# Recognition of DOPA 4,5-dioxygenase by an antibody Fv

The target was DOPA 4,5-dioxygenase from Pseudomonadota. Its site combined helix, strand and loop, with nonpolar side chains and accessible backbone lying among charged residues.

Target sequence: MTTQPSNTANAAPAARPPVPGAARKVAGYHAHVYFDAQTLEQARALCSEAAARFPLKMGRVHEKPVGPHPDWSCQLAFRAGLFEEIIVWLAMHRAGLVVFIHPVTGNDLIDHRDYAIWMGAVRPLDLSVLSGKDEPVSYEF

Starting Fv: VH: QVQLQESGAGLVKPSETLSLTCGVAGGSISDSSWSWIRQPPGKGLEWIGEIFDQGVTVYNPSLKSRVTISVDTSKSQFSLKLSSVTAADTAVYYCARGGDGIALIGVFDYWGQGTLVTVSS VL: DIQMTQSPSILSASVGDRVTITCRASQSIKRFLAWYQQKPGKAPTLVIYDASKLQSGVPSRFSGTESGTEFTLTISSLQPDDFATYYCQQYYSIPLTFGQGTKLEIK

Modelled complex:
């Protein structure tokens, strides 16, 4: 982290500097519902109920860690305009499941590392599998 | 580019099961969501339900007890079954692709030509 | 369920006219409103999404606006190809629902 904006040569560490891409546009969000073998059916039910309530894309129910995720997971993808409704609903209905939420801004590393939102607990992501390359996204308003 | 085509029997007897298949060409069935939408003759559109590429389904609650949508990725096809049909189920049935990307979730950017299914004894 | 109410049911107009079709949602749907055009014997085609964004290939004479729960589709100078039935569709909430349609006829 070399982006600290304050003059820190001789001072106590300043607040963390702005992350790269702070002005990035949000195309939408991913929420990853985390689970394990004991909570698989609970997670499947949560994700299926979300998909029955909100227009979202429900991904595969993964019964193994995939990508950067340390646990089994299921992705919900949704538009930015539904963020308030879906996030509040997930917070109220997750019933102890960990949920990892991040925006989609065109840079997977920034999205997962810098823009992470966690419900329940913070889990260690494997960031080494993320490209960190900027990709075009279709942007919604 | 993406092309959708409905197929199946055009005449179904009351109380039996309506069964349709949608063939998908010019794109991967695994990349999108897929819907069935119907239109009774001279009337408006009714969304029946949607399937995601890994088999998760969402149905219109008004039809949920009678509807099954399934996908066969190896054949690039998805299907509709509607059980216990009555004359009220007579309609043109369309298959449709959910819009590409997050911005178009819930919108239908490609439609099949539609197939009329008549429920009659 | 969110009800979508279109008006008028039938609109008669001449080539060159400016026409407006209205769709009202029974509750807030934010900007999650699409418009479709359907010609006789054909499938619907997407005209507008996100209340006001034109789908690729749609002529610029089409436009959409939103005020609260009321949405409009406007054709600024009607062309012969525009005579069709128009449907609005909300995609804010499941089930996805359509308006009853507005038939745009030649006068």
């Amino acid at each position: 982290m070399t982006t600290q904006p304050s003059n820190t040569a001789n001072a106590a560490p300043a607040a963390r500097p702005p992350v790269p891409g702070a002005a990035r546009k949000v195309a939408g969000y991913h929420a990853h519902v985390y689970f394990d073998a004991q909570t698989l059916e609970q997670a499947r039910a949560l994700c299926s109920e979300a998909a029955a309530r909100f227009p979202l894309k429900m991904g595969r129910v993964h019964e193994k860690p995939v990508g950067p995720h340390p646990d089994w997971s299921c992705q919900l993808a949704f538009r930015a305009g539904l963020f308030e409704e879906i996030i509040v609903w997930l917070a109220m209905h997750r019933a102890g499941l960990v949920v990892f939420i991040h925006p989609v801004t065109g840079n997977d590393l920034i999205d997962h590392r810098d823009y992470a939102i966690w419900m329940g607990a913070v889990r260690p992501l494997d960031l080494s599998v993320l490209s960190g390359k900027d990709e075009p996204v279709s942007y919604e308003f | 580019q993406v092309q959708l085509q409905e197929s199946g029997a055009g005449l179904v007897k009351p109380s039996e099961t309506l069964s349709l298949t949608c063939g998908v060409a010019g794109g991967s069935i695994s990349d999108s969501s897929w819907s069935w939408i119907r239109q009774p003759p001279g009337k408006g559109l009714e969304w029946i339900g949607e399937i995601f590429d890994q088999g998760v389904t969402v149905y219109n609650p008004s039809l949920k007890s009678r509807v099954t949508i399934s996908v066969d990725t190896s054949k690039s096809q998805f299907s509709l079954k509607l059980s216990s049909v009555t004359a009220a189920d007579t309609a043109v049935y369309y298959c449709a692709r959910g819009g590409d990307g997050i911005a178009l979730i819930g919108v239908f950017d490609y439609w099949g030509q539609g197939t009329l299914v008549t429920v009659s004894s | 369920d969110i009800q979508m109410t279109q008006s008028p049911s039938i609109l008669s107009a001449s080539v060159g006219d400016r026409v407006t079709i209205t769709c009202r949602a029974s509750q807030s749907i934010k900007r999650f409103l699409a418009w479709y055009q359907q010609k006789p014997g054909k499938a619907p085609t997407l005209v507008i999404y996100d209340a006001s964004k034109l789908q690729s290939g749609v002529p610029s004479r089409f436009s959409g606006t939103e005020s609260g729960t009321e949405f409009t589709l406007t054709i600024s100078s009607l062309q012969p190809d525009d005579f069709a039935t128009y449907y609005c569709q909300q995609y804010y909430s499941i089930p996805l629902t359509f308006g009853q349609g507005t038939k745009l006829e030649i006068k």

Heavy- and light-chain residues of the binder carry the prefixes H: and L:, while unprefixed residues belong to the target. Numbering is sequential along each chain and follows no antibody scheme. All structures and binding effects, however believable, were computed rather than measured.

## The heavy-chain contacts and the light-chain edge

The first variant carried H:Val58Phe, replacing a CDR-H2 valine that rested against the helical residues Ala51 and Ala52. It was predicted to bind far worse than the starting sequence, which remained the parent. No reliable pose emerged, so the reason is uncertain, but a phenyl ring may have been too bulky to fit so close to the helix.

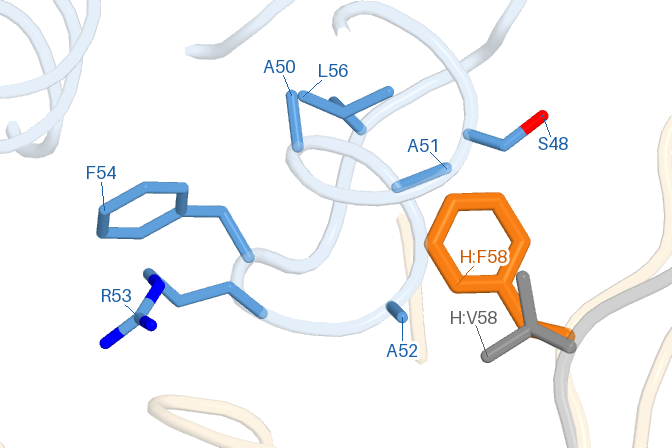
H:Val58Phe near Ala51 and Ala52, with the variant laid onto the parent's pose, the old side chain in gray, the new one in orange and target residues in blue. The close-ups each come from a single predicted structure, whose polar contacts are dashed; the text counts only contacts that most of the models share.

In CDR-L3, L:Tyr92Arg + L:Ser93Gly replaced a tyrosine that lay against Leu82 and hydrogen-bonded to Glu85, along with a serine that grazed Pro55. The predicted effect was about neutral, and the parent sequence was kept. The arginine still contacted Leu82 and formed a salt bridge with Glu85, but L:Lys30 lost its own bridge to that glutamate. One ion pair had apparently been traded for another.

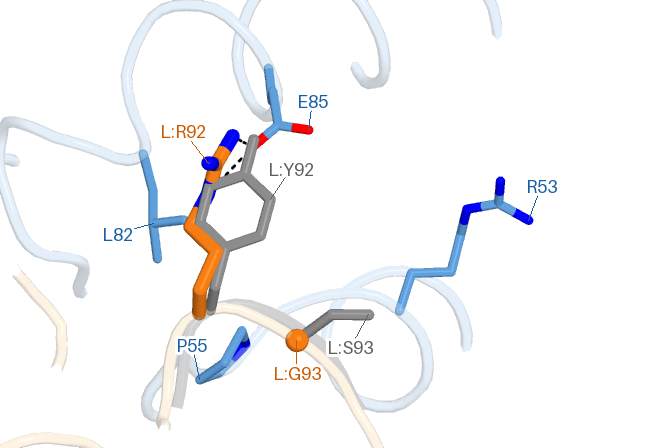
L:Tyr92Arg + L:Ser93Gly beside Arg53, Pro55, Leu82 and Glu85.

H:Ile105Asp put a carboxylate into CDR-H3, where isoleucine had nestled against Leu56 and Ala77. This mutation was expected to reduce affinity greatly and was not retained. The variant could not be placed on the target with confidence. Aspartate is costly to strip of water, and these nonpolar neighbours probably offered nothing in return.

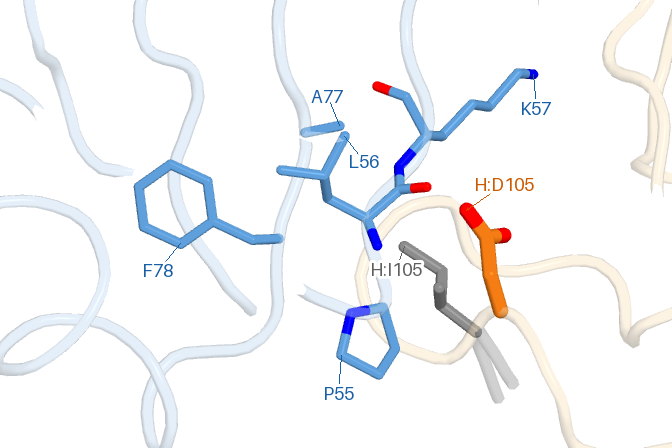
H:Ile105Asp near Leu56 and Ala77, with the variant superimposed on the parent's pose.

H:Ile105Asp + L:Lys30Arg combined that mutation with the replacement of a lysine that hydrogen-bonded to the Gly81 backbone and paired with Glu85. The variant was a poorer predicted binder than the parent sequence and was set aside. It adopted a different pose, in which H:Asp105 formed a salt bridge with Arg79 and hydrogen bonds with Arg79 and Gly81, while L:Arg30 paired with Glu85. The penalty was smaller than with aspartate alone, perhaps because L:Arg30 supported an arrangement that gave the carboxylate a partner.

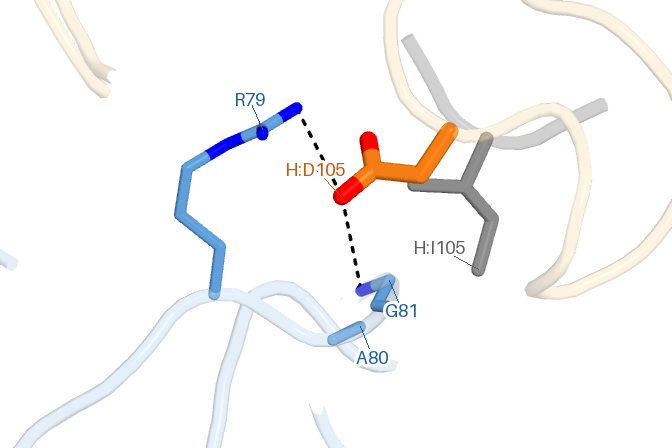
H:Ile105Asp beside Arg79, Ala80 and Gly81, with the parent laid onto the new pose.

L:Tyr92His changed only the tyrosine that met Leu82 and Glu85. Predicted affinity was essentially unchanged, and the parent sequence stood. Histidine preserved both the contact with the leucine and the hydrogen bond to the glutamate, suggesting that a smaller polar ring could do the same work.

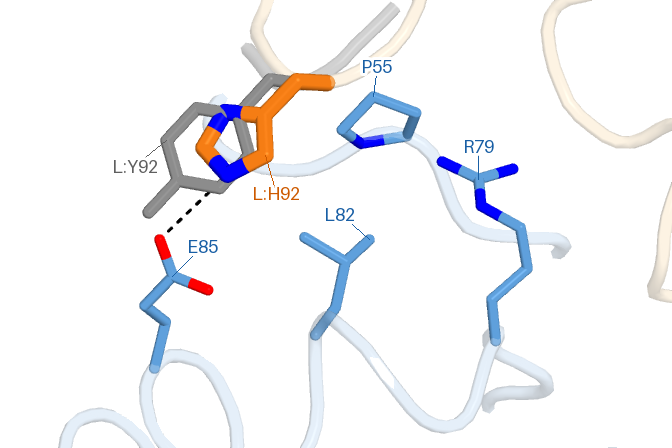
L:Tyr92His with Pro55, Arg79, Leu82 and Glu85.

H:Ala103Ser added a hydroxyl to a CDR-H3 alanine that leaned on Glu140. This variant was predicted to bind about as well as the parent and was not carried forward. The Glu140 contact gave way to a hydrogen bond between the serine's backbone and Arg79, seemingly an even exchange.

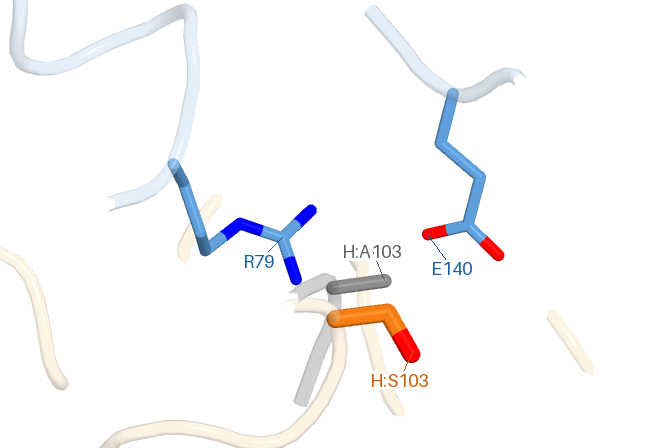
H:Ala103Ser with Arg79 and Glu140.

## Around Pro55 and Arg79

H:Ser32Tyr + L:Ser93Val enlarged two serines, the first without steady target contact and the second just brushing Pro55. The pair was expected to enhance affinity, and the variant became the parent sequence. The new side chains made only glancing contacts, H:Tyr32 with Lys57 and L:Val93 with Arg53 and Pro55, but neighbouring L:Ile94 gained a backbone-to-backbone hydrogen bond with Arg53. A β-branched valine may have steadied CDR-L3, although neither mutation was tested alone and neither can be given the credit.

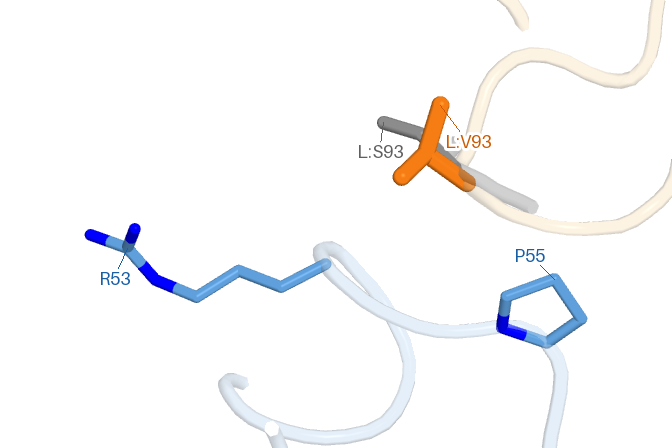
L:Ser93Val beside Arg53 and Pro55.

In this parent, H:Ile102 lay against Ala27, Gly28, Ala77 and Phe78, while H:Gly106 skimmed Pro55. The predicted effect of H:Ile102Asn + H:Gly106Asp was strongly negative, and the pair was dropped. In a shifted pose, the asparagine hydrogen-bonded to Tyr29 and touched Ala80, and the aspartate paired with Arg79. Meanwhile H:Asp31 lost its backbone hydrogen bond to Lys57, and H:Phe52 parted from Ala51 and Met58. The new polar contacts probably could not repay the lost nonpolar fit.

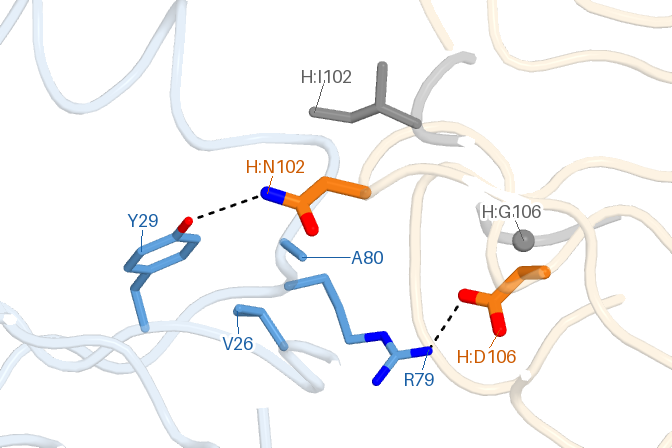
H:Ile102Asn + H:Gly106Asp near Tyr29, Arg79 and Ala80, with the parent laid onto the new pose.

## The Lys57 and Gly81 loops

H:Phe52Lys + L:Tyr91Thr replaced two aromatic residues. The phenylalanine had covered Ala51, Lys57 and Met58, and the tyrosine had lain against Arg79 and hydrogen-bonded to it. The result was a much poorer predicted binder, so the parent was kept. H:Lys52 touched Ala51 and bonded to the Leu56 backbone, while L:Thr91 kept only a hydrogen bond to Arg79. Nearby, H:Gln54 lost its bonds to the target backbone. Losing either ring's broad surface could have mattered, as could placing a positive charge near Lys57.

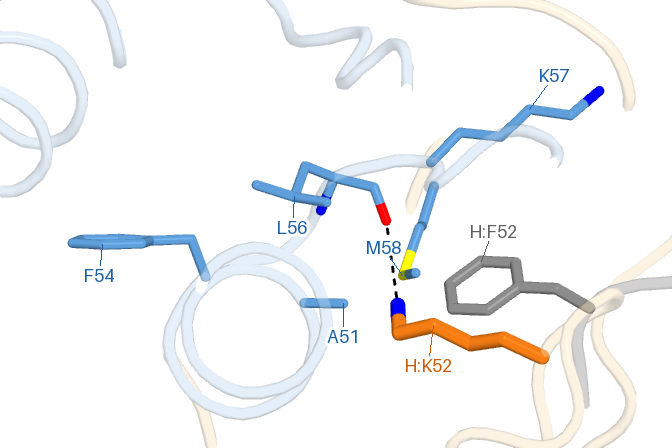
H:Phe52Lys among Ala51, Leu56, Lys57 and Met58.

H:Gln54Asn removed one methylene from a side chain that hydrogen-bonded to the backbone of Met58 and Gly59 and rested on Arg60. The variant was predicted to bind better and became the parent sequence. Asparagine kept only the bond to Met58, but H:Asp53 gained a salt bridge with Lys57, and H:Ile105 gained contact with Pro55 and a backbone hydrogen bond to Arg79. The shorter amide may have let the heavy chain settle more favorably, even though H:Asp31 lost its bond to Lys57 and H:Phe52 drew away from Ala51 and Met58.

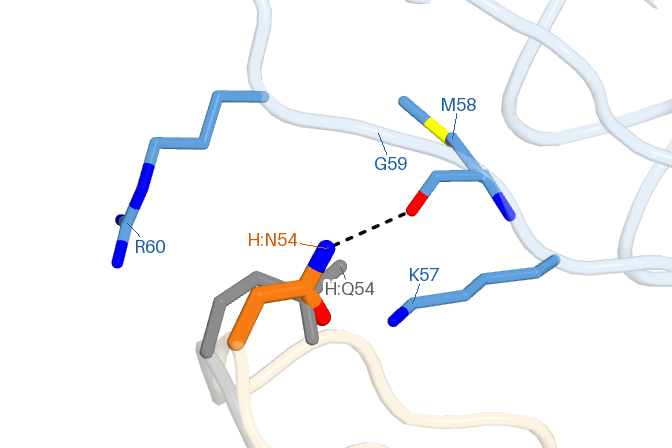
H:Gln54Asn along Lys57, Met58, Gly59 and Arg60, with the parent laid onto the new pose.

H:Val56Ala + L:Lys30Arg altered a valine in light contact with Met58 and Gly59, together with the lysine that bonded to the Gly81 backbone and now paired with Glu84 and Glu85. A large reduction in affinity was expected, and neither mutation was kept. Alanine still brushed Met58, and arginine preserved the salt bridges but not the Gly81 bond. Despite new ion pairs elsewhere, H:Ile105 and L:Tyr91 lost their backbone hydrogen bonds to Arg79. Those losses may explain the outcome, though the blame cannot be assigned to either mutation.

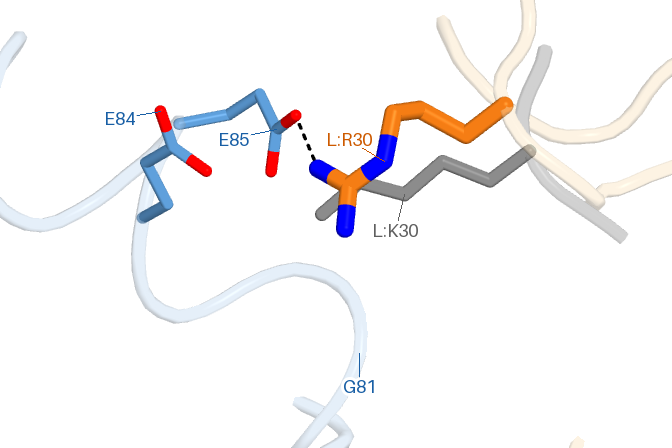
L:Lys30Arg facing Gly81, Glu84 and Glu85.

L:Phe32Tyr + L:Val93Asn made two nonpolar residues more polar: a ring that spanned Arg79, Gly81 and Leu82, and a valine that by now sat against Phe54. The predicted effect was negative, leaving the parent in place. Tyrosine gained a hydrogen bond to the Gly81 backbone but lost Leu82, while asparagine only grazed Phe54 and its surroundings. Weaker nonpolar contact probably outweighed the added hydrogen bonding.

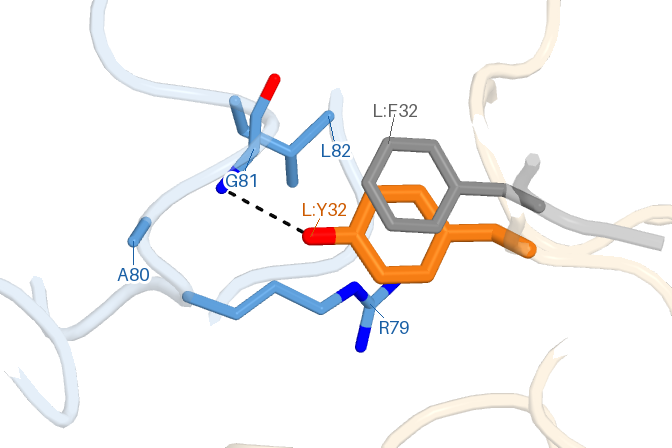
L:Phe32Tyr beside Arg79, Ala80, Gly81 and Leu82.

H:Asn54Glu substituted a longer, charged side chain for the amide bonded to the Met58 backbone. This variant was predicted to bind much worse and was discarded. Locally the glutamate looked well placed, forming a salt bridge with Arg60 and a hydrogen bond to the Val61 backbone. However, the contacts that H:Asp53 and H:Ile105 had gained with asparagine disappeared. Reaching Arg60 may have pulled the heavy chain out of position, and the cost of desolvating a charge could explain why glutamate seemed less suitable than the similarly sized glutamine.

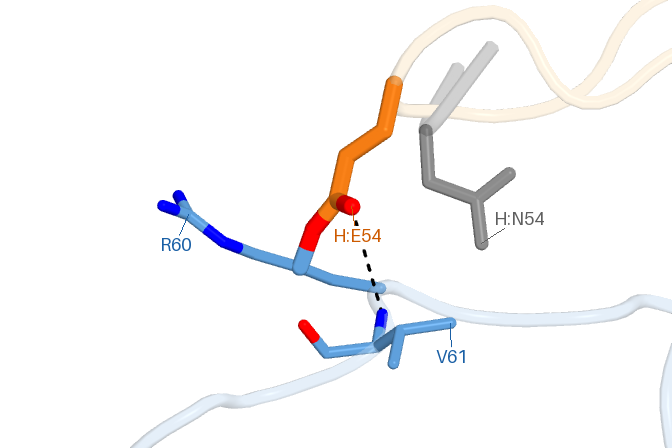
H:Asn54Glu near Arg60 and Val61, with the parent laid onto the new pose.

H:Phe52Leu exchanged the ring lying along Lys57 for a branched aliphatic group. The mutation was expected to reduce affinity sharply and was not adopted. Leucine made only faint contact with Leu56 and Met58, and H:Ile105 also lost touch with Lys57. Together with the earlier lysine variant, this suggested that the position needed a broad, flat ring, with hydrophobicity alone being insufficient.

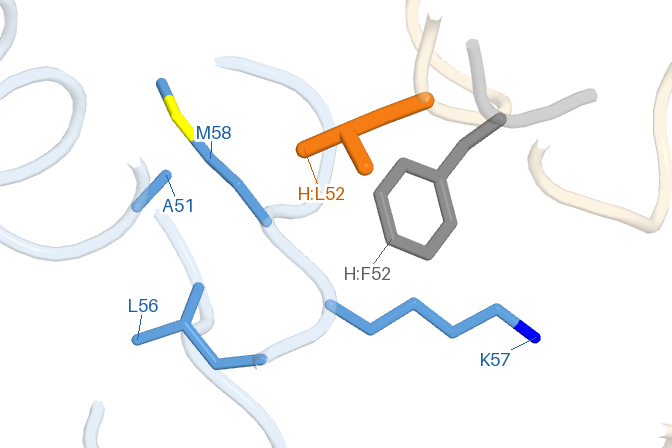
H:Phe52Leu among Ala51, Leu56, Lys57 and Met58.

## The interface as a whole

The best design carried H:Ser32Tyr + H:Gln54Asn + L:Ser93Val. It was a far better predicted binder than the starting Fv, and its interface was modelled with confidence.

Final Fv: VH: QVQLQESGAGLVKPSETLSLTCGVAGGSISDYSWSWIRQPPGKGLEWIGEIFDNGVTVYNPSLKSRVTISVDTSKSQFSLKLSSVTAADTAVYYCARGGDGIALIGVFDYWGQGTLVTVSS VL: DIQMTQSPSILSASVGDRVTITCRASQSIKRFLAWYQQKPGKAPTLVIYDASKLQSGVPSRFSGTESGTEFTLTISSLQPDDFATYYCQQYYVIPLTFGQGTKLEIK

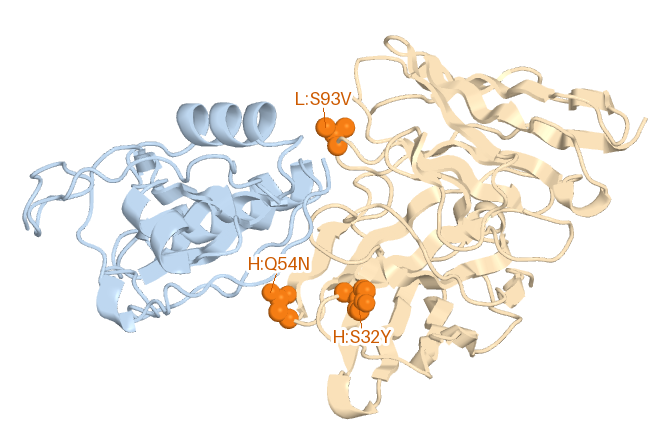
The final complex, with the target in pale blue, the binder in pale orange and the side chains that differ from the start as orange spheres.

The predictions favored a nonpolar and aromatic core. In the heavy chain, this meant a ring at H:52 against Lys57, a compact valine at H:58 against Ala51, and isoleucines at H:102, beside Gly28, Ala77 and Phe78, and at H:105, along Pro55 to Lys57. In the light chain, L:Phe32 and L:Tyr91 lay against Arg79, while L:Val93 and L:Ile94 covered the stretch from Ala52 to Pro55. Support for H:102 and these light-chain positions came only from contacts or paired mutations.

Around that core, the predictions favored a short neutral amide at H:54 for the Met58 backbone, with H:Asp53 facing Lys57 and L:Lys30 reaching Gly81, Glu84 and Glu85. L:92 tolerated other side chains able to meet both Leu82 and Glu85, and H:103 accepted alanine or serine. The changes to avoid were added bulk at H:58, loss of the ring at H:52, and acidic residues at H:54 or H:105. A new salt bridge or hydrogen bond was no assurance of better predicted binding when it came at the expense of nonpolar fit or backbone contacts elsewhere.